The binder covers a largely helical surface on its target, a GYD domain-containing protein from a SAR202 cluster bacterium. Nonpolar side chains line this surface, with charged and polar ones around its edges.

Target sequence: MPRFILELAPSNGFYKSLVDNPRDRMTELAPVMQQAGLTWEQRYYVVGENKLIDIVSGDSDAVQALLLAVMSSPGFASATCRQITTSAETVPILQRAKESSFRPPSSS

Starting binder, an 84-residue helical miniprotein: HDDEELREELRRLRRALAFRIFVYYEDYDDEEFRALLRDFVRVAKAFDAADGDDDDDRALEFAFRTLKSLAERLERFVERRSRQ

Predicted complex (target, then binder):
Amino acid sequence: MPRFILELAPSNGFYKSLVDNPRDRMTELAPVMQQAGLTWEQRYYVVGENKLIDIVSGDSDAVQALLLAVMSSPGFASATCRQITTSAETVPILQRAKESSFRPPSSS
Amino acid sequence: HDDEELREELRRLRRALAFRIFVYYEDYDDEEFRALLRDFVRVAKAFDAADGDDDDDRALEFAFRTLKSLAERLERFVERRSRQ
Repeated sequence: MPRFILELAPSNGFYKSLVDNPRDRMTELAPVMQQAGLTWEQRYYVVGENKLIDIVSGDSDAVQALLLAVMSSPGFASATCRQITTSAETVPILQRAKESSFRPPSSS
Repeated sequence: HDDEELREELRRLRRALAFRIFVYYEDYDDEEFRALLRDFVRVAKAFDAADGDDDDDRALEFAFRTLKSLAERLERFVERRSRQ
């Protein structure tokens, strides 16, 4: 299943809301994301920046739809999304790259 | 065929609501919104439990009407808050 790193910059009163009522928002929202077919693996707050990092896995169309919804929302000042792979997931990808030098992929 | 088309429409509606809830929760973290979030999760879980029953058209129709009602509640909530 494809995995993505989302970097989000919330706007409005996001941090004030959390300071006023400290909660793990990932615990509250992860069940909602799962209903969209997305596994929310982790959220990180970047120390010293207005930036959230979310690690999400799911179909690329679903993640792209999420990104576009975020980009169209006044609640976020910016959003970027990039596909990422773990070290273990990258091994078969490296094998395909090795094979492409001498034998192009023969099937879809 | 009609049941499978309804199931697919339910899945699309559920995904759209999940994304809108995710996006708006960052802005509208209050008790009214959290109640809507809890209702969505409850209905979505009930739909998952009913989704494996191909002969229960009433459960599917109830799930569809309930999710549409939640969608309307979310839209009204957001419209009220965006006017402030």

Every structure and outcome here is a computed prediction, with no binding measurement behind it. Each mutant is built on and compared with the reference, the best design so far. Mutations are always in the binder, and the target's residues are identified as such.

## R34W

R34, on the binder's second helix, sits near the like-charged target R23. How would you rate R34W? Neutral for binding, most likely. Tryptophan removes the repulsion and rests against target E28 and L29, but binder E26 loses its salt bridges, which may cancel the gain.

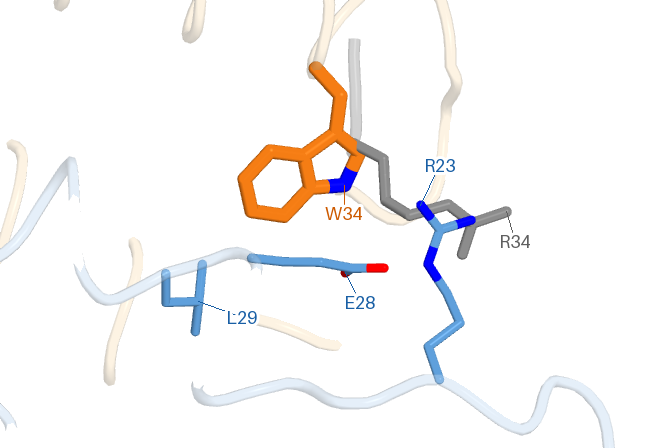
R34W near target R23, E28 and L29, with the old binder laid onto the new pose, the old side chain gray, the new one orange and target residues blue. The close-ups each come from a single predicted structure, whose polar contacts are dashed; the description keeps to bonds found in a majority of the models.

## A18I+Y25K

On the first helix, A18 touches target V32, Q35 and A36, while Y25 hydrogen-bonds to target R23 and E28 and lies against R25 and L29. Is A18I+Y25K a stronger binder, a weaker one or unchanged? Much weaker, by prediction, with no reliable bound structure. Isoleucine may crowd a tight spot, or nearby arginines may repel the lysine.

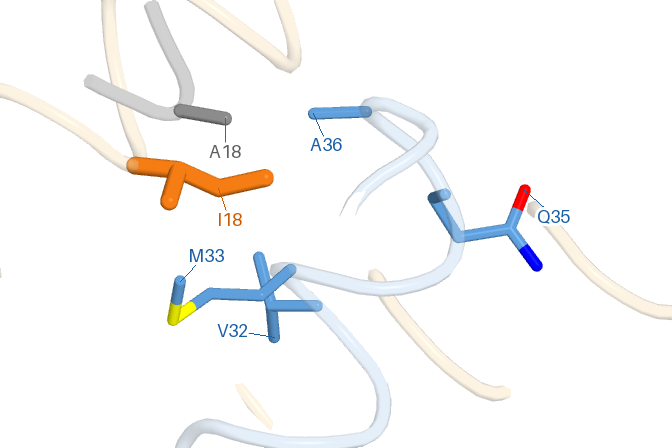
A18I with target V32, M33, Q35 and A36.

## R15Y+Y25D

R15 touches target A36, and Y25 lies among target R23, R25, E28 and L29. Before you order R15Y+Y25D, would you expect it to hurt binding? No, it is predicted to be essentially neutral. Y15 meets target A36 and A62, while D25 touches target F14 and forms a salt bridge with R25, perhaps compensating for the lost ring.

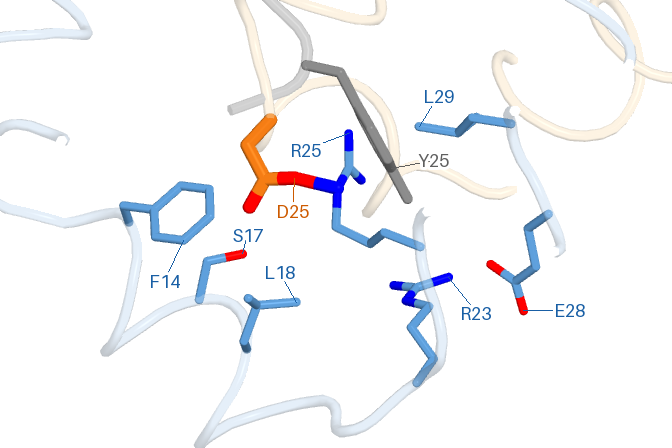
Y25D with target F14, R23, R25, E28 and L29.

## F19Y+F22Y

F19 contacts target A36, L38, A65 and L66, and F22 nestles among target L29, M33, W40, L66 and V70. What rating does F19Y+F22Y deserve? Probably neutral. Both rings keep most of their neighbors, and their hydroxyls find partners: the target's A62 backbone for Y19 and its D54 for Y22. Those hydrogen bonds may just repay the cost of burying polar groups.

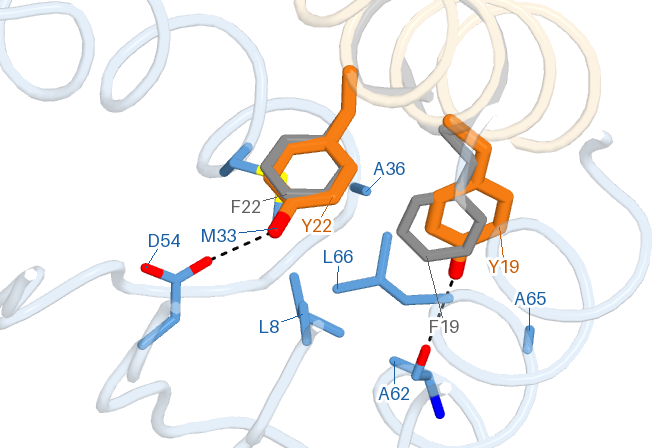
F19Y+F22Y with target M33, A36, D54, A62 and L66.

## E26D+D29Q

E26 forms salt bridges with target R25 and R43 and touches F14 and F76. D29, in the following loop, pairs with target R23 and R25 and hydrogen-bonds to S17. Does E26D+D29Q bind more tightly, less tightly or the same? Less tightly, the prediction says, and its placement is uncertain. The shorter acid may not reach its partners, and glutamine gives up a charge.

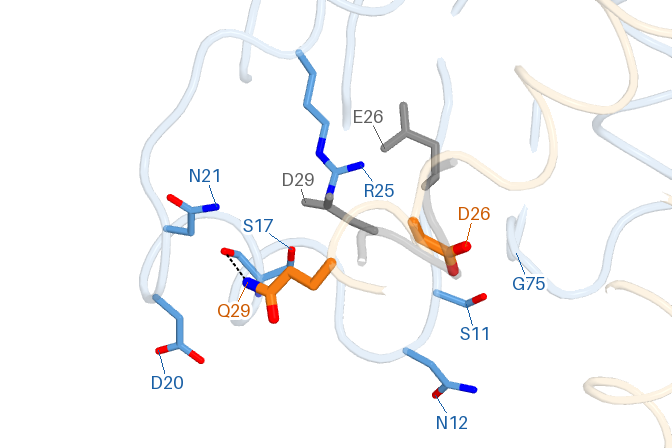
E26D+D29Q with target N12, S17, N21 and R25.

## D27T+K45E

D27 ends the first helix with a hydrogen bond to target N12, while K45 has no steady partner. Would D27T+K45E harm binding? No, it is predicted to help, and this mutant becomes the reference. T27 hydrogen-bonds to target S73 and lies against G75, while E45 only grazes target Q35. Threonine's fit against that loop is a plausible cause, though neither mutation is tried alone.

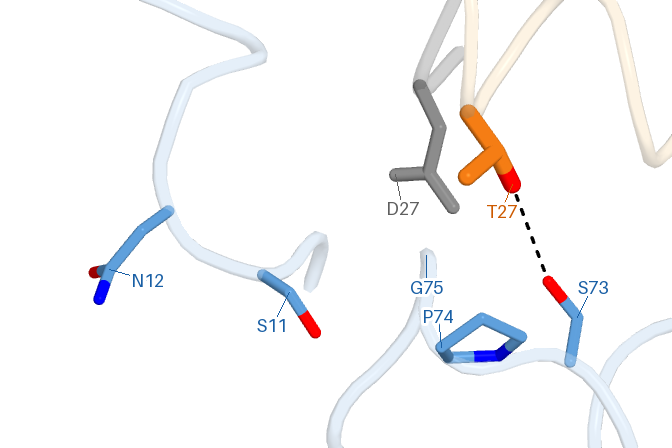
D27T with target N12, S73 and G75.

## A44M+D48N

On the second helix, A44 touches target Q35 and D48 just brushes it. How does A44M+D48N rate? Beneficial, most likely, and both mutations carry forward in the new reference. M44 lies against target Q35, N48 hydrogen-bonds to it, and binder R14 gains contact with it too. Enclosing this glutamine more closely may explain the pair's benefit.

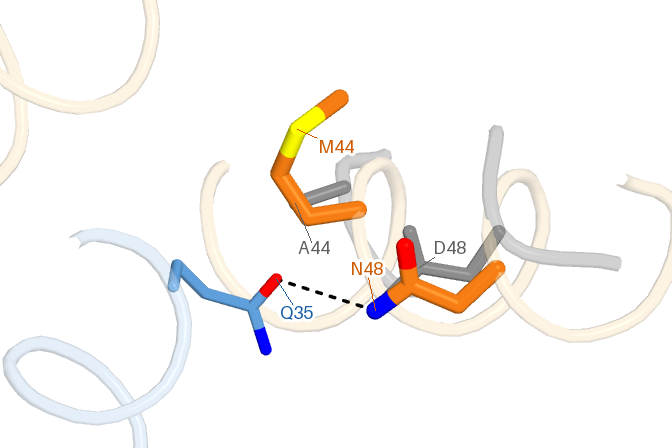
A44M+D48N with target Q35.

## Y25E+N48Q

Y25 hydrogen-bonds to target E28 and touches R25 and L29, while N48 bonds to target Q35. Where does Y25E+N48Q belong: stronger, weaker or unchanged? Predicted binding is far weaker. E25 forms salt bridges with target R23 and R25 but sits near the like-charged E28, and the longer Q48 loses its hydrogen bond. Either could contribute.

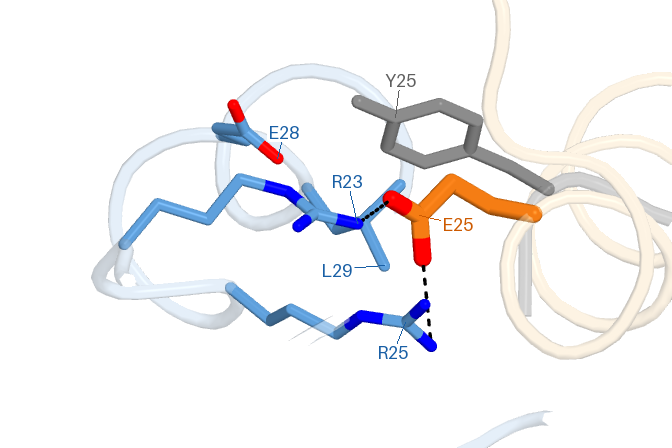
Y25E with target R23, R25, E28 and L29.

## F19A+Y25F

F19 covers the patch around target L38 and L66, and Y25 offers its hydroxyl to target E28. Should you expect F19A+Y25F to cost binding? Yes, binding suffers in the prediction. A19 reaches only target L66, while F25 keeps its ring contacts without the hydrogen bond. Uncovering a nonpolar patch is a likely cost, though the missing hydroxyl may matter too.

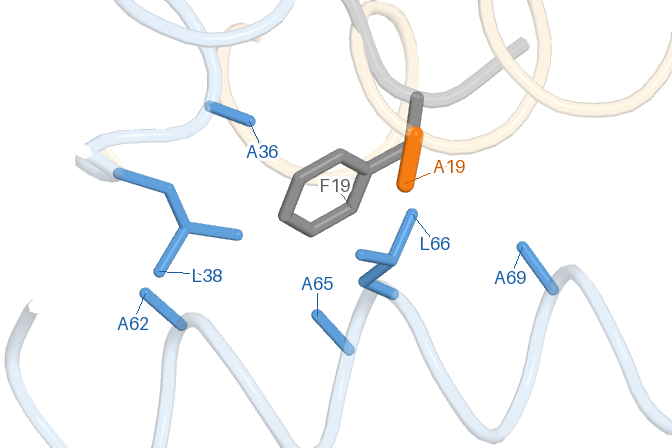
F19A with target A36, L38, A62, A65 and L66.

## D29S+L37M

D29 engages target S17, R23 and R25, and L37, on the second helix, touches target V32. How would you judge D29S+L37M? Most likely neutral. S29 hydrogen-bonds to target S17 and R25, and M37 spreads across target E28, L29 and V32. The salt bridges at 29 appear dispensable, and the extra contacts at 37 bring no evident gain.

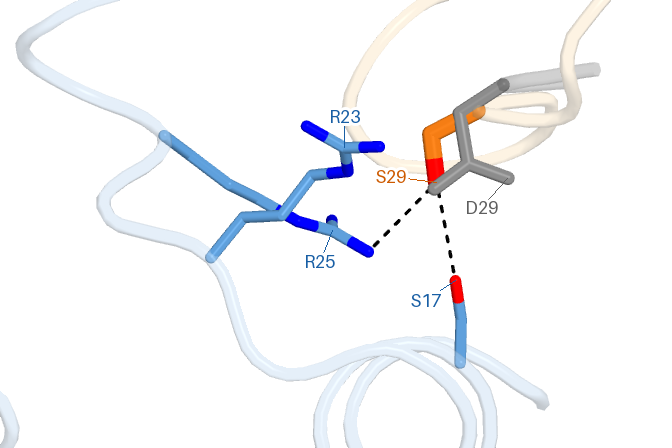
D29S with target S17, R23 and R25.

## F22M+M44Y

F22 sits among target L29, M33, W40 and L66, and M44 lies against target Q35. Stronger, weaker or no change for F22M+M44Y? Much weaker binding is predicted. M22 touches only target V32 and M33, while Y44 still meets target Q35. Methionine probably fills the pocket less well than a ring, although the tyrosine may share the blame.

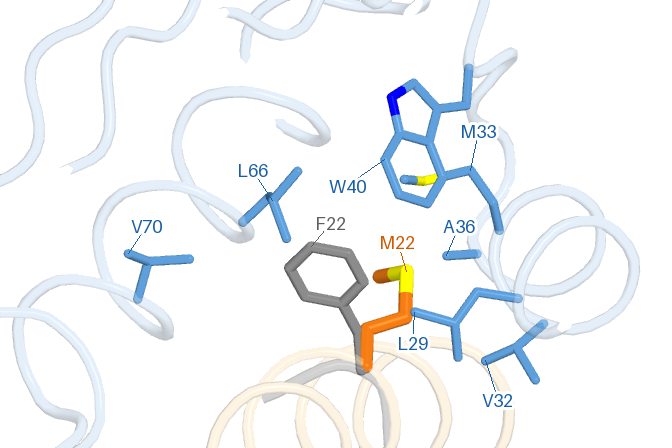
F22M with target L29, V32, M33, W40 and L66.

## Y25E+D29Y

Y25 bonds to target E28, and D29 pairs with target R23 and R25. Is there a binding penalty for Y25E+D29Y? Yes, according to the prediction. E25 forms a salt bridge with target R25 but again lies near E28, and Y29 rests on the arginines without a countercharge. Both mutants with glutamate at 25 fare poorly, whereas the one with aspartate holds level, so charge alone seems not to explain it.

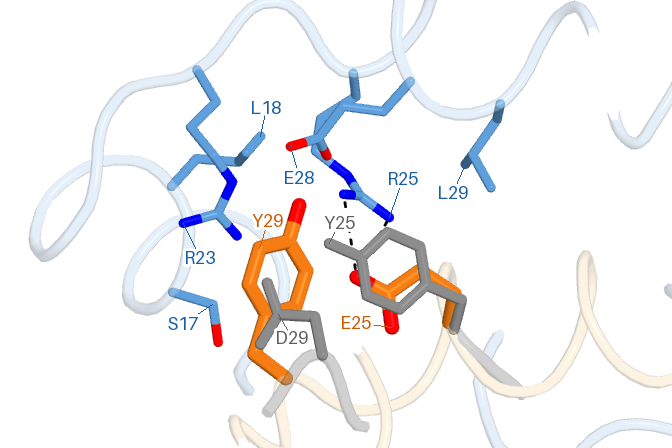
Y25E+D29Y with target S17, R23, R25, E28 and L29.

## E26I+E45D

E26 pairs with target R25 and R43 and touches L29 and F76, while E45 skims target Q35. What is your rating of E26I+E45D? Very harmful, most likely. I26 moves against target L8 and D54, with a backbone hydrogen bond to R43 but no salt bridges, and D45 has no lasting contact. A branched nonpolar residue probably suits this charged site poorly.

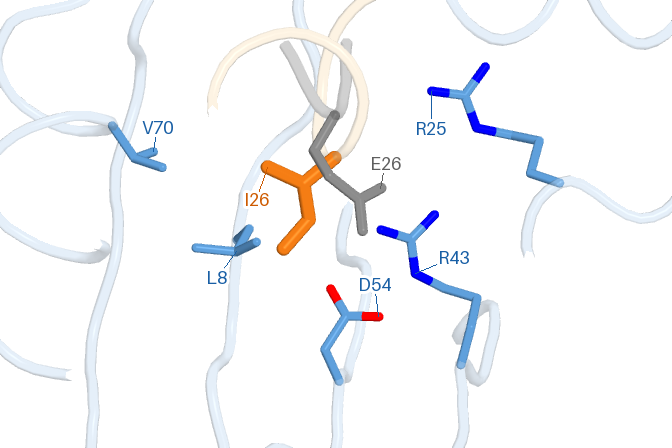
E26I with target L8, R25, R43 and D54, the old binder laid onto the new pose.

## D29G

D29 holds target S17, R23 and R25 from its loop. Does D29G strengthen binding, weaken it or leave it alone? No real change is predicted. Glycine hardly reaches the target, but binder E31 picks up a salt bridge with target R23. A neighboring acid can apparently stand in.

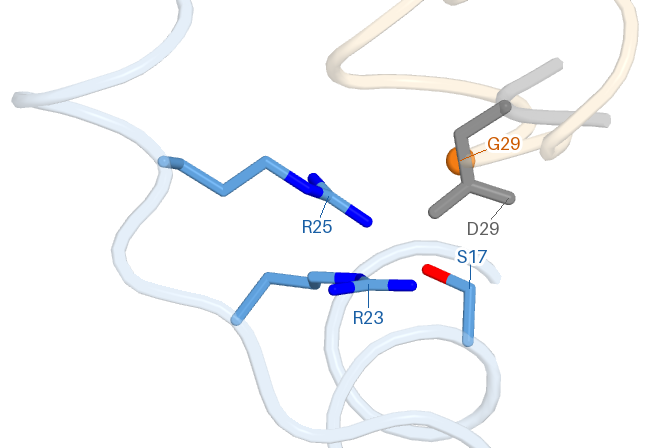
D29G with target S17, R23 and R25.

## L37A

L37 presses against target V32. Would ordering L37A mean giving up binding? No, it is predicted to help greatly, and this mutant becomes the reference. A37 only brushes target V32, while binder R38 gains a salt bridge with target E28. A smaller side chain may let the second helix settle more favorably than leucine or methionine allows.

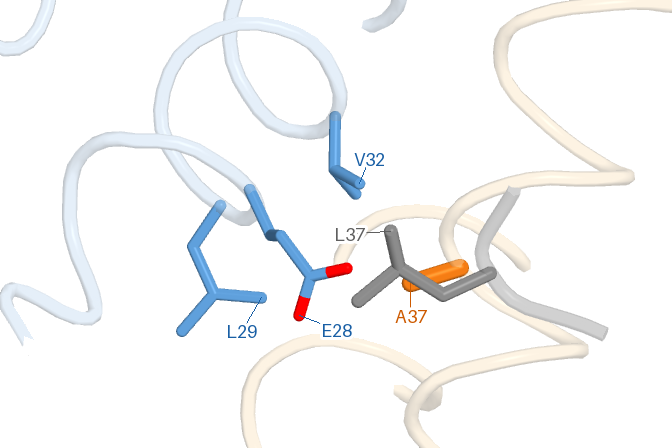
L37A with target E28, L29 and V32.

## F19S+A37L

F19 spans target A36, L38, A62, A65 and L66, and A37 sits just off target V32. How should F19S+A37L be rated? Strongly harmful, in all likelihood. S19 retains only target L66, L37 returns to V32, and binder R15 loses a salt bridge with target D61. The mutant reverses a favorable mutation and uncovers the nonpolar patch, so both changes probably count.

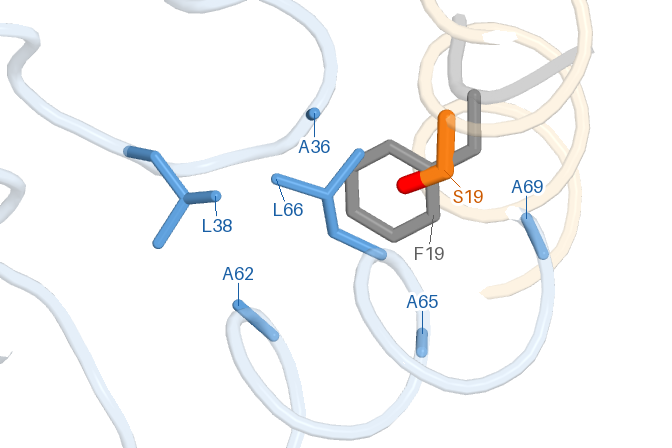
F19S with target A36, L38, A62, A65 and L66.

## D57L

D57, on the third helix, makes no steady contact with the target. Which bin takes D57L: stronger, weaker or unchanged? Unchanged, by prediction. Leucine finds no partner either, presumably because the position lies outside the interface.

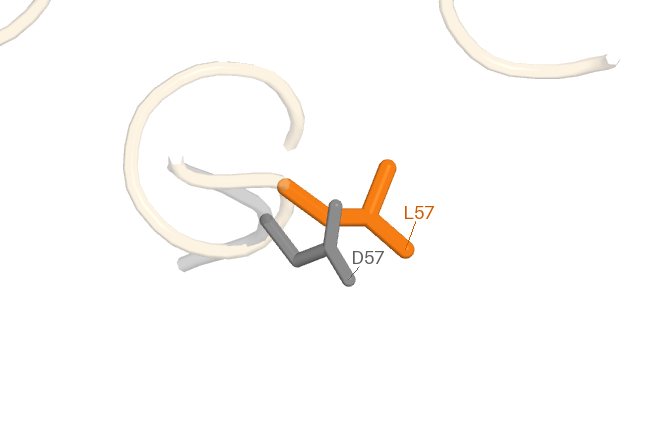
D57L, with no target residue close enough to draw.

## R14M

R14, on the first helix, hydrogen-bonds to target Q35, including its backbone. Do you expect R14M to hurt? Yes, predicted binding suffers badly. M14 only grazes target Q35, and binder R15 loses its hold on target D61 and A62. Methionine's side chain cannot donate hydrogen bonds, so this end of the helix probably loses an anchor.

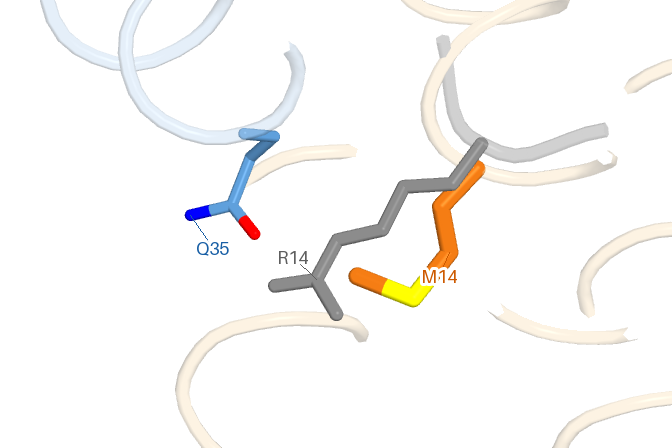
R14M with target Q35.

## A37D

A37 makes only glancing contact with target V32. What rating would you give A37D? Very harmful, most likely, and no dependable bound structure emerges. A charge is probably costly beside the nonpolar target V32, and target E28 may repel it.

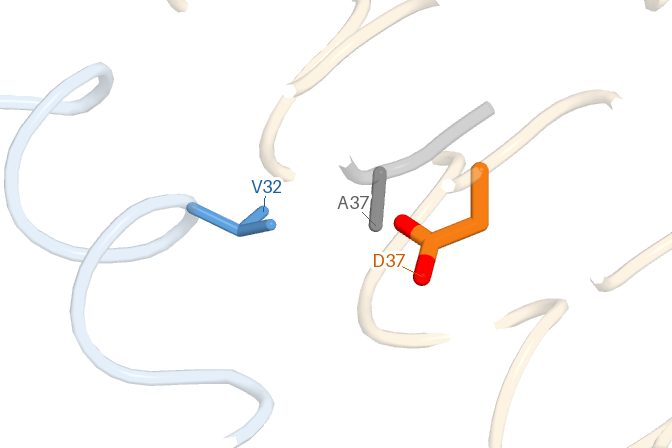
A37D with target V32.

## What this target wants

The best design carries D27T+L37A+A44M+K45E+D48N. It is predicted to bind far better than the starting binder, with a confidently modelled interface.

Final sequence: HDDEELREELRRLRRALAFRIFVYYETYDDEEFRALARDFVRVMEAFNAADGDDDDDRALEFAFRTLKSLAERLERFVERRSRQ

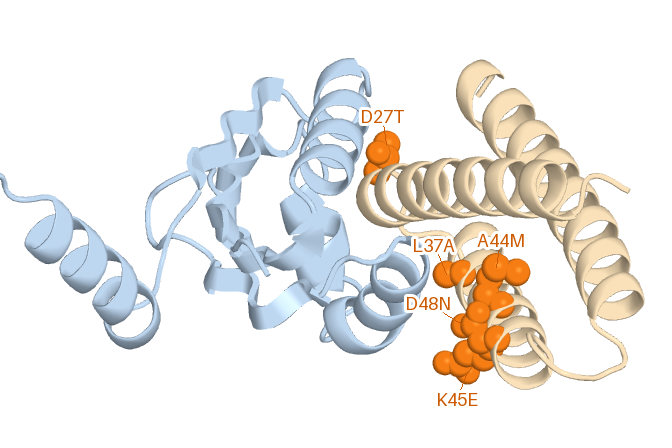
The final complex, with the target pale blue, the binder pale orange and side chains that differ from the start as orange spheres.

The predictions favor aromatic rings at binder positions 19 and 22, covering the nonpolar surface around target M33, L38, W40 and L66. Tyrosines are tolerated there, while mutants that drop either ring fare worse, though each carries a second mutation.

Around target Q35, they favor hydrogen bonding from R14, supported by the pair M44 and N48. At the other end of the first helix, they favor keeping Y25 beside target E28 and E26 near target R25 and R43. T27, introduced together with E45, suits the target's loop at G75. Position 37 does best with small, nonpolar alanine, alongside a salt bridge from binder R38 to target E28.

Positions 29, 34 and 57 accept some substitutions without predicted gain. The predictions argue against bulk or an acid at 37, losing the arginine at 14 and, less certainly, glutamate or lysine at 25, a larger residue at 18, or a shorter or nonpolar one at 26.